The binder covered two neighbouring helices and the adjoining loops of a dinitrogenase iron-molybdenum cofactor biosynthesis protein, a surface of small hydrophobic and mostly uncharged polar side chains. All structures and outcomes here came from a structural model and remain unverified predictions.

Target sequence: MKICVTATGPGLEAPADPRFGRCAYFVIVDVDTMVAESISNSSASAASGAGIQAAQTIANAGAAALITGNIGPNAAETLKAAGVKVYLASGGTVREAVERFKKGELTETSSASVQPHSGMGRGGGRGGGRGGGRGQGGQNR

Starting nanobody: DVQLVESGGGLVQPGGSLRLSCAASESISSFKVMAWYRQGPGEQRELVAVITSGGSGIYADSVKGRFTISRDNAKNMVYLLMSNLRPEDTAVYYCNRFSDGPWGQGTQVTVSS

The predicted pose of the binder on its target:
Amino acid sequence: MKICVTATGPGLEAPADPRFGRCAYFVIVDVDTMVAESISNSSASAASGAGIQAAQTIANAGAAALITGNIGPNAAETLKAAGVKVYLASGGTVREAVERFKKGELTETSSASVQPHSGMGRGGGRGGGRGGGRGQGGQNR
Amino acid sequence: DVQLVESGGGLVQPGGSLRLSCAASESISSFKVMAWYRQGPGEQRELVAVITSGGSGIYADSVKGRFTISRDNAKNMVYLLMSNLRPEDTAVYYCNRFSDGPWGQGTQVTVSS
């Protein structure tokens, strides 16, 4: 079983990166062998759609799960529809994130964890699930 | 080694429609996310839409409501139906399975009166 951890650098000892679409690396770890493959995130500098592009990369690399700190709604929808489970965790190294996952210490999420960038004064701070989009995209079944 | 060949581009007037096709040299049923990208003159390549293996389409905001992505695993095809085309949709359109390539030649869409 392969899982992806977003990271600031390659390998198991890299610090986890809380960003999904704009992280520096995807570290793909086989949880049975602890062998890691590191993929530099080519979508980190994308003008738009970085999260969806990142989702394409890790889904097609064979990840069954993602561990990240934050994820936007379109990226989360893409991963869910592709059969990739999303787990939220903060801090530590890639290795530590994988160990918490193996121990069942992480909780799966089915929605975006990052509010729209509302720090520019729209109060509320609620996520994009309220915006113009009726429904959160496709039904997750 | 999977080859993806884009086709169906052309010259169309504003408000018109086109259907782009992406033919794969191998089965696409194992590709969990397929995508269409486009690159306008002097611009970086940008995501247009993705289609998951389960058939869900997810779109860039600039094309929502106008474009529809679909896939036919039996025919190894991915499609992009473009409606209500605008001059800003003028670009070379590419399909792929990885956001960093490899890229095919693409298919040119030109929206002009």

Numbering ran sequentially along each chain. Substitutions were always made in the binder, on the best design so far, called the template.

## Trial 1

Isoleucine went in place of Ala35, serine in place of Thr52 and serine in place of Tyr59. Thr52 had packed on target Ala81, while Ala35 and Tyr59 had grazed target Gln56 and Asn74, respectively. The combination made for a worse predicted binder. The model could not place the variant reliably, leaving the cause unknown.

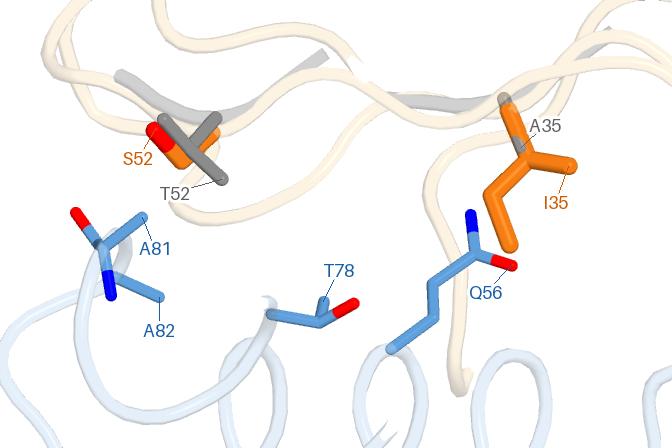
Ser52 and Ile35 overlaid on the template's pose near target Gln56, Thr78, Ala81 and Ala82, with old side chains gray, new ones orange and target residues blue. In every panel, a dashed line is a polar contact in that particular model; the discussion ignores those that don't recur across predictions.

## Trial 2

This trial put glutamine in place of Val33 and arginine in place of Ser99. Val33 had rested on target Gln56 and Thr78, and Ser99 had hydrogen-bonded to target Thr57. The model expected binding to fall. No dependable pose emerged, though burying a polar amide at position 33 may have been costly.

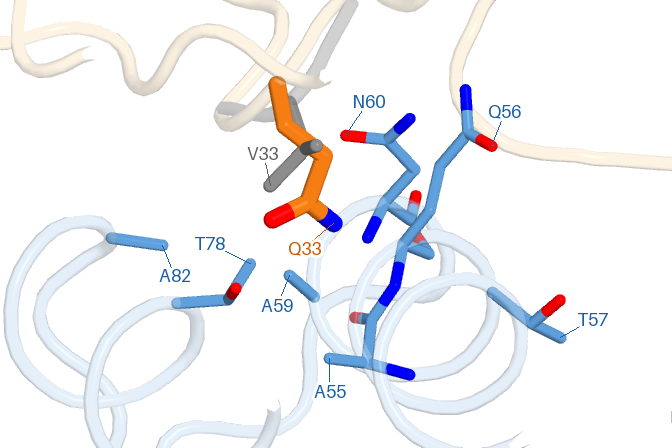
Gln33 overlaid on the template's pose near target Gln56, Asn60 and Thr78.

## Trial 3

Leucine went in place of Thr52, which lay against target Ala81, and asparagine in place of Ser99, the partner of target Thr57. With these introduced, the nanobody became a weaker predicted binder. Its position was uncertain, so neither substitution could be singled out.

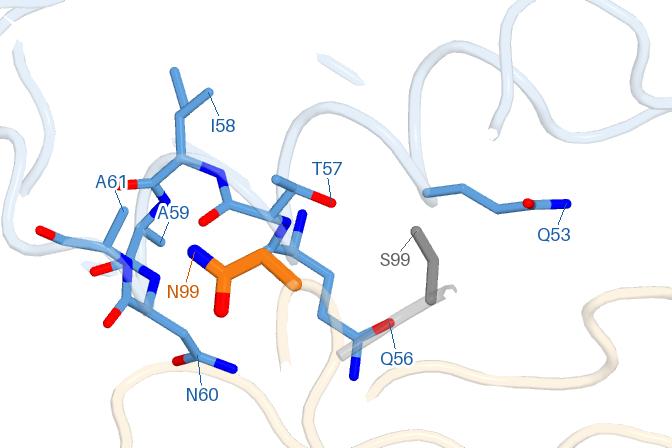
Asn99 overlaid on the template's pose near target Gln53, Gln56 and Thr57.

## Trial 4

Serine in place of Thr52 was paired with threonine in place of Ser99, again at the contacts with target Ala81 and Thr57. The variant was predicted to bind less strongly than the template. Both hydroxyls survived, yet no reliable pose appeared, suggesting that shape mattered at one or both positions.

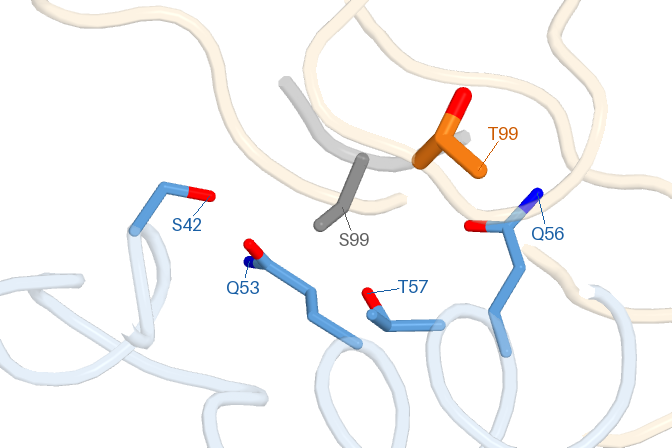
Thr99 overlaid on the template's pose near target Ser42, Gln53, Gln56 and Thr57.

## Trial 5

Serine went in place of Tyr59, which had brushed target Asn74, and tyrosine in place of Asn96, which had a backbone hydrogen bond with target Gln56. The pair made for a worse predicted binder. An aromatic ring might have crowded Gln56, but the pose was too uncertain to tell.

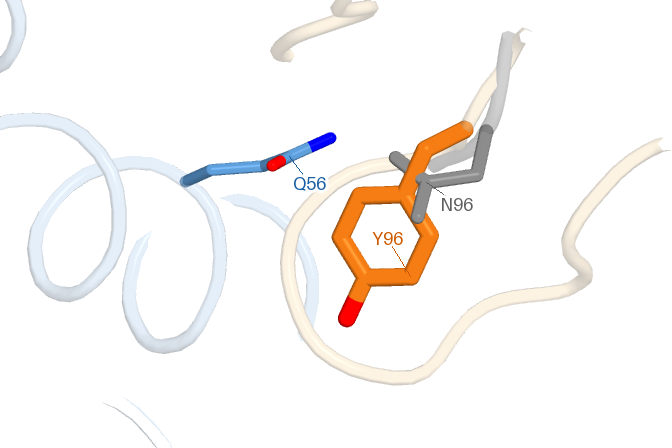
Tyr96 overlaid on the template's pose beside target Gln56.

## Trial 6

This trial put leucine in place of Lys32 and valine in place of Ser99. Lys32 had packed on target Ala59, with a backbone bond to target Asn60, and Ser99 had bonded to target Thr57. The model expected binding to fall and settled on no pose. Neither new side chain could form hydrogen bonds, a possible handicap.

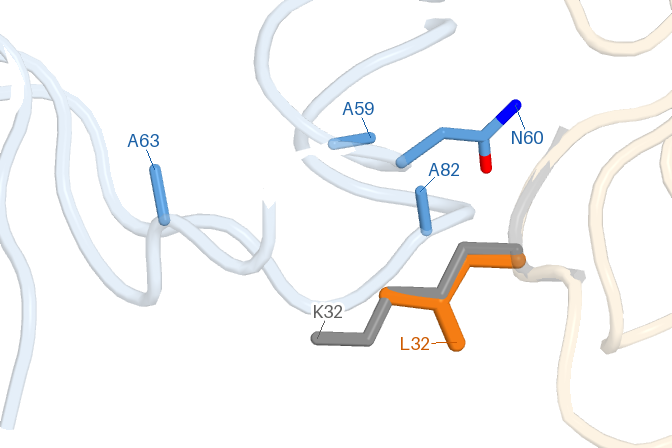
Leu32 overlaid on the template's pose near target Ala59, Asn60, Ala63 and Ala82.

## Trial 7

Arginine went in place of Lys32, isoleucine in place of Val33 and alanine in place of Ser99. The old residues had touched target Ala59 and Asn60; Gln56, Asn60 and Thr78; and Thr57, respectively. With these introduced, the nanobody became a far tighter predicted binder and the new template.

Arg32 hydrogen-bonded to the backbone of target Ala59, Ala63 and Ala82, plausibly because its guanidinium could reach several carbonyls exposed near the helix ends. Ile33 packed on target Ala55, Gln56, Ala59 and Ala82, apparently filling the space between the helices. Ala99 gave up the Thr57 bond. The gain could not be divided among the three.

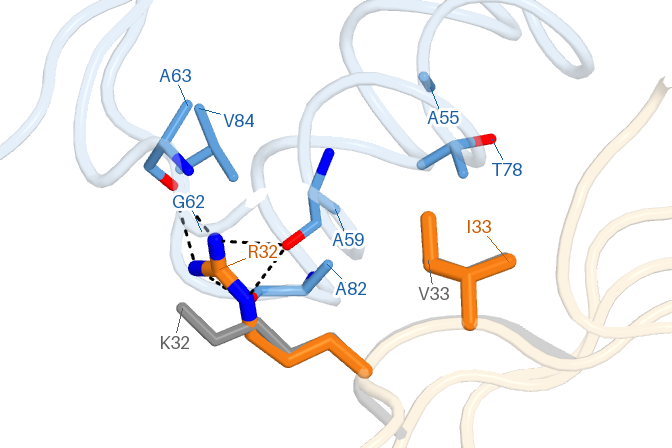
Arg32 and Ile33 among target Ala55, Ala59, Ala63 and Ala82.

## Trial 8

The substitutions were methionine in place of Phe31, leucine in place of Ile33 and leucine in place of Phe98. Phe31 had grazed target Asn60, Phe98 had packed on it, and Ile33 had sat between the helices. The variant was predicted to bind less strongly than the template.

Leu33 kept its packing and added target Thr78, but Leu98 made only glancing contacts. Binder Val50 and Ile58 lost target Ile52, and binder Leu47 lost target Gln53. The binder may have shifted, at a cost that a new bond from its Asp100 to target Ser42 did not offset.

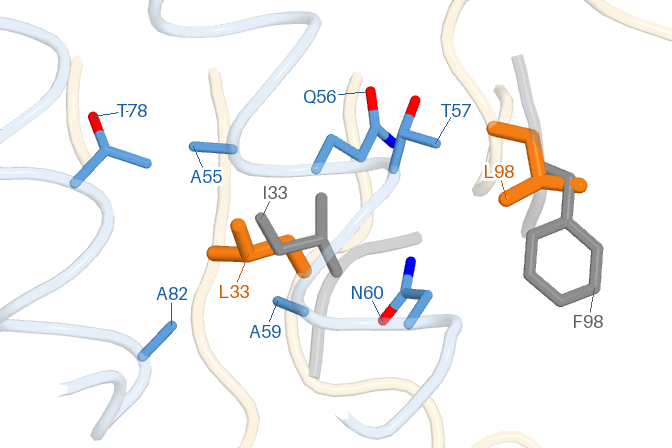
Leu33 and Leu98 near target Gln56, Ala59, Asn60 and Thr78.

## Trial 9

Glycine went in place of Ala35, threonine in place of Ile58 and lysine in place of Arg97. Ala35 had grazed target Gln56, Ile58 had packed on target Ile52, Glu77 and Thr78, and Arg97 had backbone bonds with target Gln56 and Asn60. The set made for a better predicted binder and became the template.

Thr58 still packed on target Ile52 and now hydrogen-bonded to target Thr78, so its methyl and hydroxyl seemed to suit this mixed patch. Binder Ile33 gained a backbone bond with Gln56, while Asn96 and Lys97 each lost a bond to it. No substitution was tested alone.

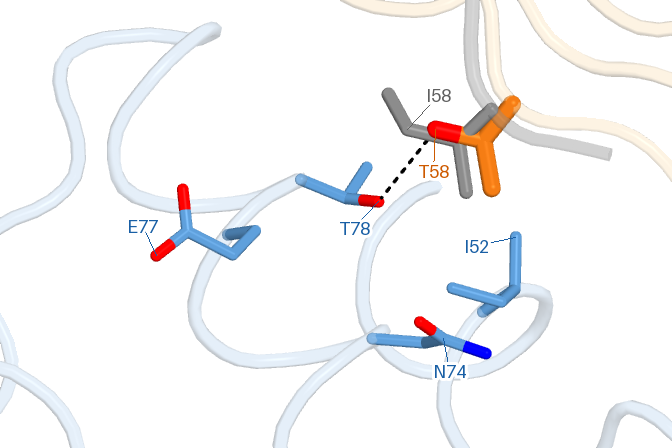
Thr58 beside target Ile52, Asn74, Glu77 and Thr78.

## Trial 10

Valine went in place of Phe31, which had skimmed target Asn60, and glutamine in place of Asp100, which had packed on target Ser42. The model expected binding to rise, and both were carried forward. Val31 still only skimmed Asn60, and Gln100 brushed target Ser42 and Thr57. These faint contacts did not explain the gain.

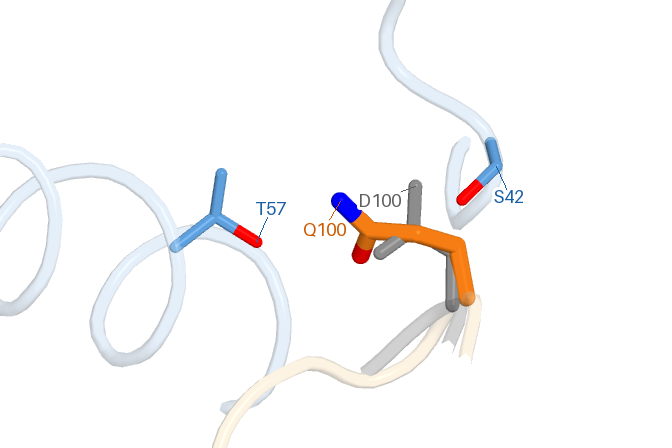
Gln100 near target Ser42 and Thr57.

## Trial 11

This trial put threonine in place of both Gly35, which had grazed target Gln56, and Phe98, which had rested on target Asn60. With these introduced, the nanobody became a far weaker predicted binder.

The packing on Asn60 disappeared, as did the bond from binder Tyr37 to Gln56, although Gln100 gained one to target Ser42. A branched residue at position 35 may have disturbed Gln56, consistent with the isoleucine variant in trial 1.

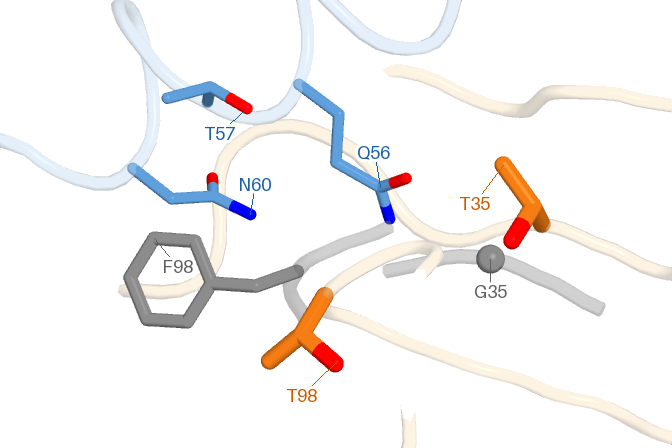
Thr98 and Thr35 near target Gln56, Thr57 and Asn60.

## Trial 12

Isoleucine went in place of Met34, tyrosine in place of Ser56 and serine in place of Ala99. Met34 and Ser56 had brushed target Gln56 and Ala81, respectively, and Ala99 now packed on target Gln53. The variant was predicted to bind about as strongly as the template, which was kept.

Tyr56 bonded to target Glu77 and packed on it, Thr78 and Ala81, without evident net benefit. Ser99 kept the Gln53 contact, suggesting that either small residue fitted.

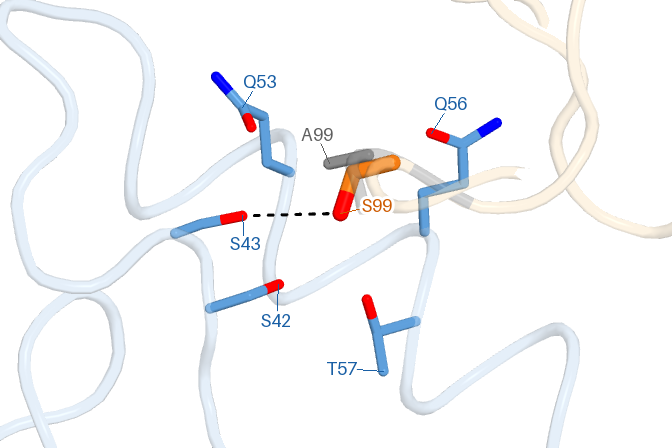
Ser99 near target Ser42, Gln53, Gln56 and Thr57.

## Trial 13

The substitutions were leucine in place of Arg32, threonine in place of Lys97 and tryptophan in place of Gln100. Arg32 had bonded to the backbone of target Ala59, Ala63 and Ala82, Lys97 had backbone bonds with target Gln56 and, as before, Asn60, and Gln100 had grazed target Ser42 and Thr57. Together they made for a far worse predicted binder.

Leu32 still packed on Ala59 but could not make arginine's side-chain bonds, the likeliest cause. Thr97 kept its backbone bonds, and Trp100 packed on target Ile39, Ser42 and Thr57 without compensating.

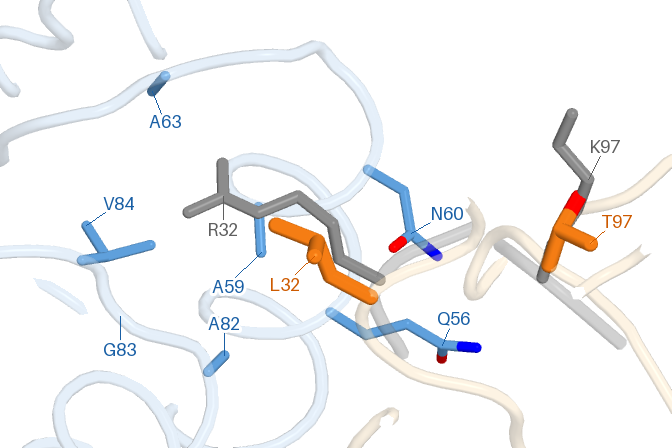
Leu32 and Thr97 near target Gln56, Ala59, Asn60, Ala63 and Ala82.

## Trial 14

Alanine went in place of Thr52, leucine in place of Lys97 and threonine in place of Ala99. The old residues had touched target Ala81 and Ala82; Gln56 and Asn60; and Gln53, respectively. The model expected binding to fall.

Ala52 and Leu97 preserved those contacts, while Thr99 traded Gln53 for a bond to target Ser42. Position 99 may have lacked room, since every variant larger than serine there lost ground, though always alongside other changes.

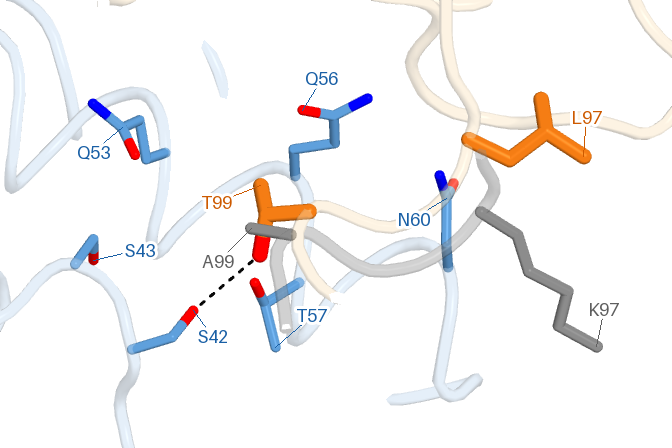
Thr99 and Leu97 near target Ser42, Gln53, Gln56 and Asn60.

## Trial 15

Asparagine went in place of Ser53, which had no lasting target contact, and arginine in place of Phe98, which had packed on target Asn60. With these introduced, predicted binding became neither appreciably tighter nor weaker, and the template stayed. Asn53 also made no lasting contact, and Arg98 only grazed target Gln56. Packing on Asn60 therefore seemed dispensable, and probably did not alone explain trials 8 and 11.

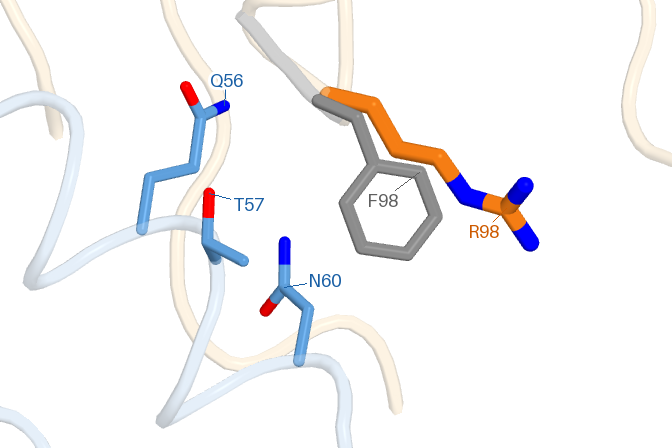
Arg98 near target Gln56, Thr57 and Asn60.

## The design and its target

The best design came from trial 10, with a confidently modelled interface and far better predicted binding than the start. It carried Val31, Arg32, Ile33, Gly35, Thr58, Lys97, Ala99 and Gln100.

Final sequence: DVQLVESGGGLVQPGGSLRLSCAASESISSVRIMGWYRQGPGEQRELVAVITSGGSGTYADSVKGRFTISRDNAKNMVYLLMSNLRPEDTAVYYCNKFAQGPWGQGTQVTVSS

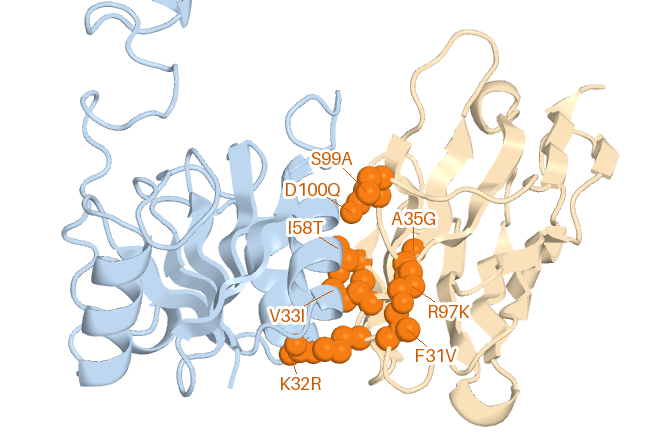
The final complex, with the target pale blue, the binder pale orange and side chains that differ from the start as orange spheres.

The predictions favored arginine at binder position 32 to bond to the target backbone at Ala59, Ala63 and Ala82, and isoleucine at 33 to pack between the helices. Target Gln56 and Asn60 anchored backbone bonds with binder positions 32, 33, 96 and 97, and Gln56 also bonded to binder Tyr37. Target Ile52 was covered by binder Leu47, Val50 and Thr58, whose hydroxyl reached target Thr78, while binder Thr52 rested on target Ala81 and Ala82.

The predictions also favored glycine or alanine at binder position 35 and alanine or serine at 99. They argued against larger residues at either, leucine at 32, and replacing Thr52, although all this evidence came from combined substitutions. Extra aromatic contacts at binder positions 56 and 100 brought no predicted net gain.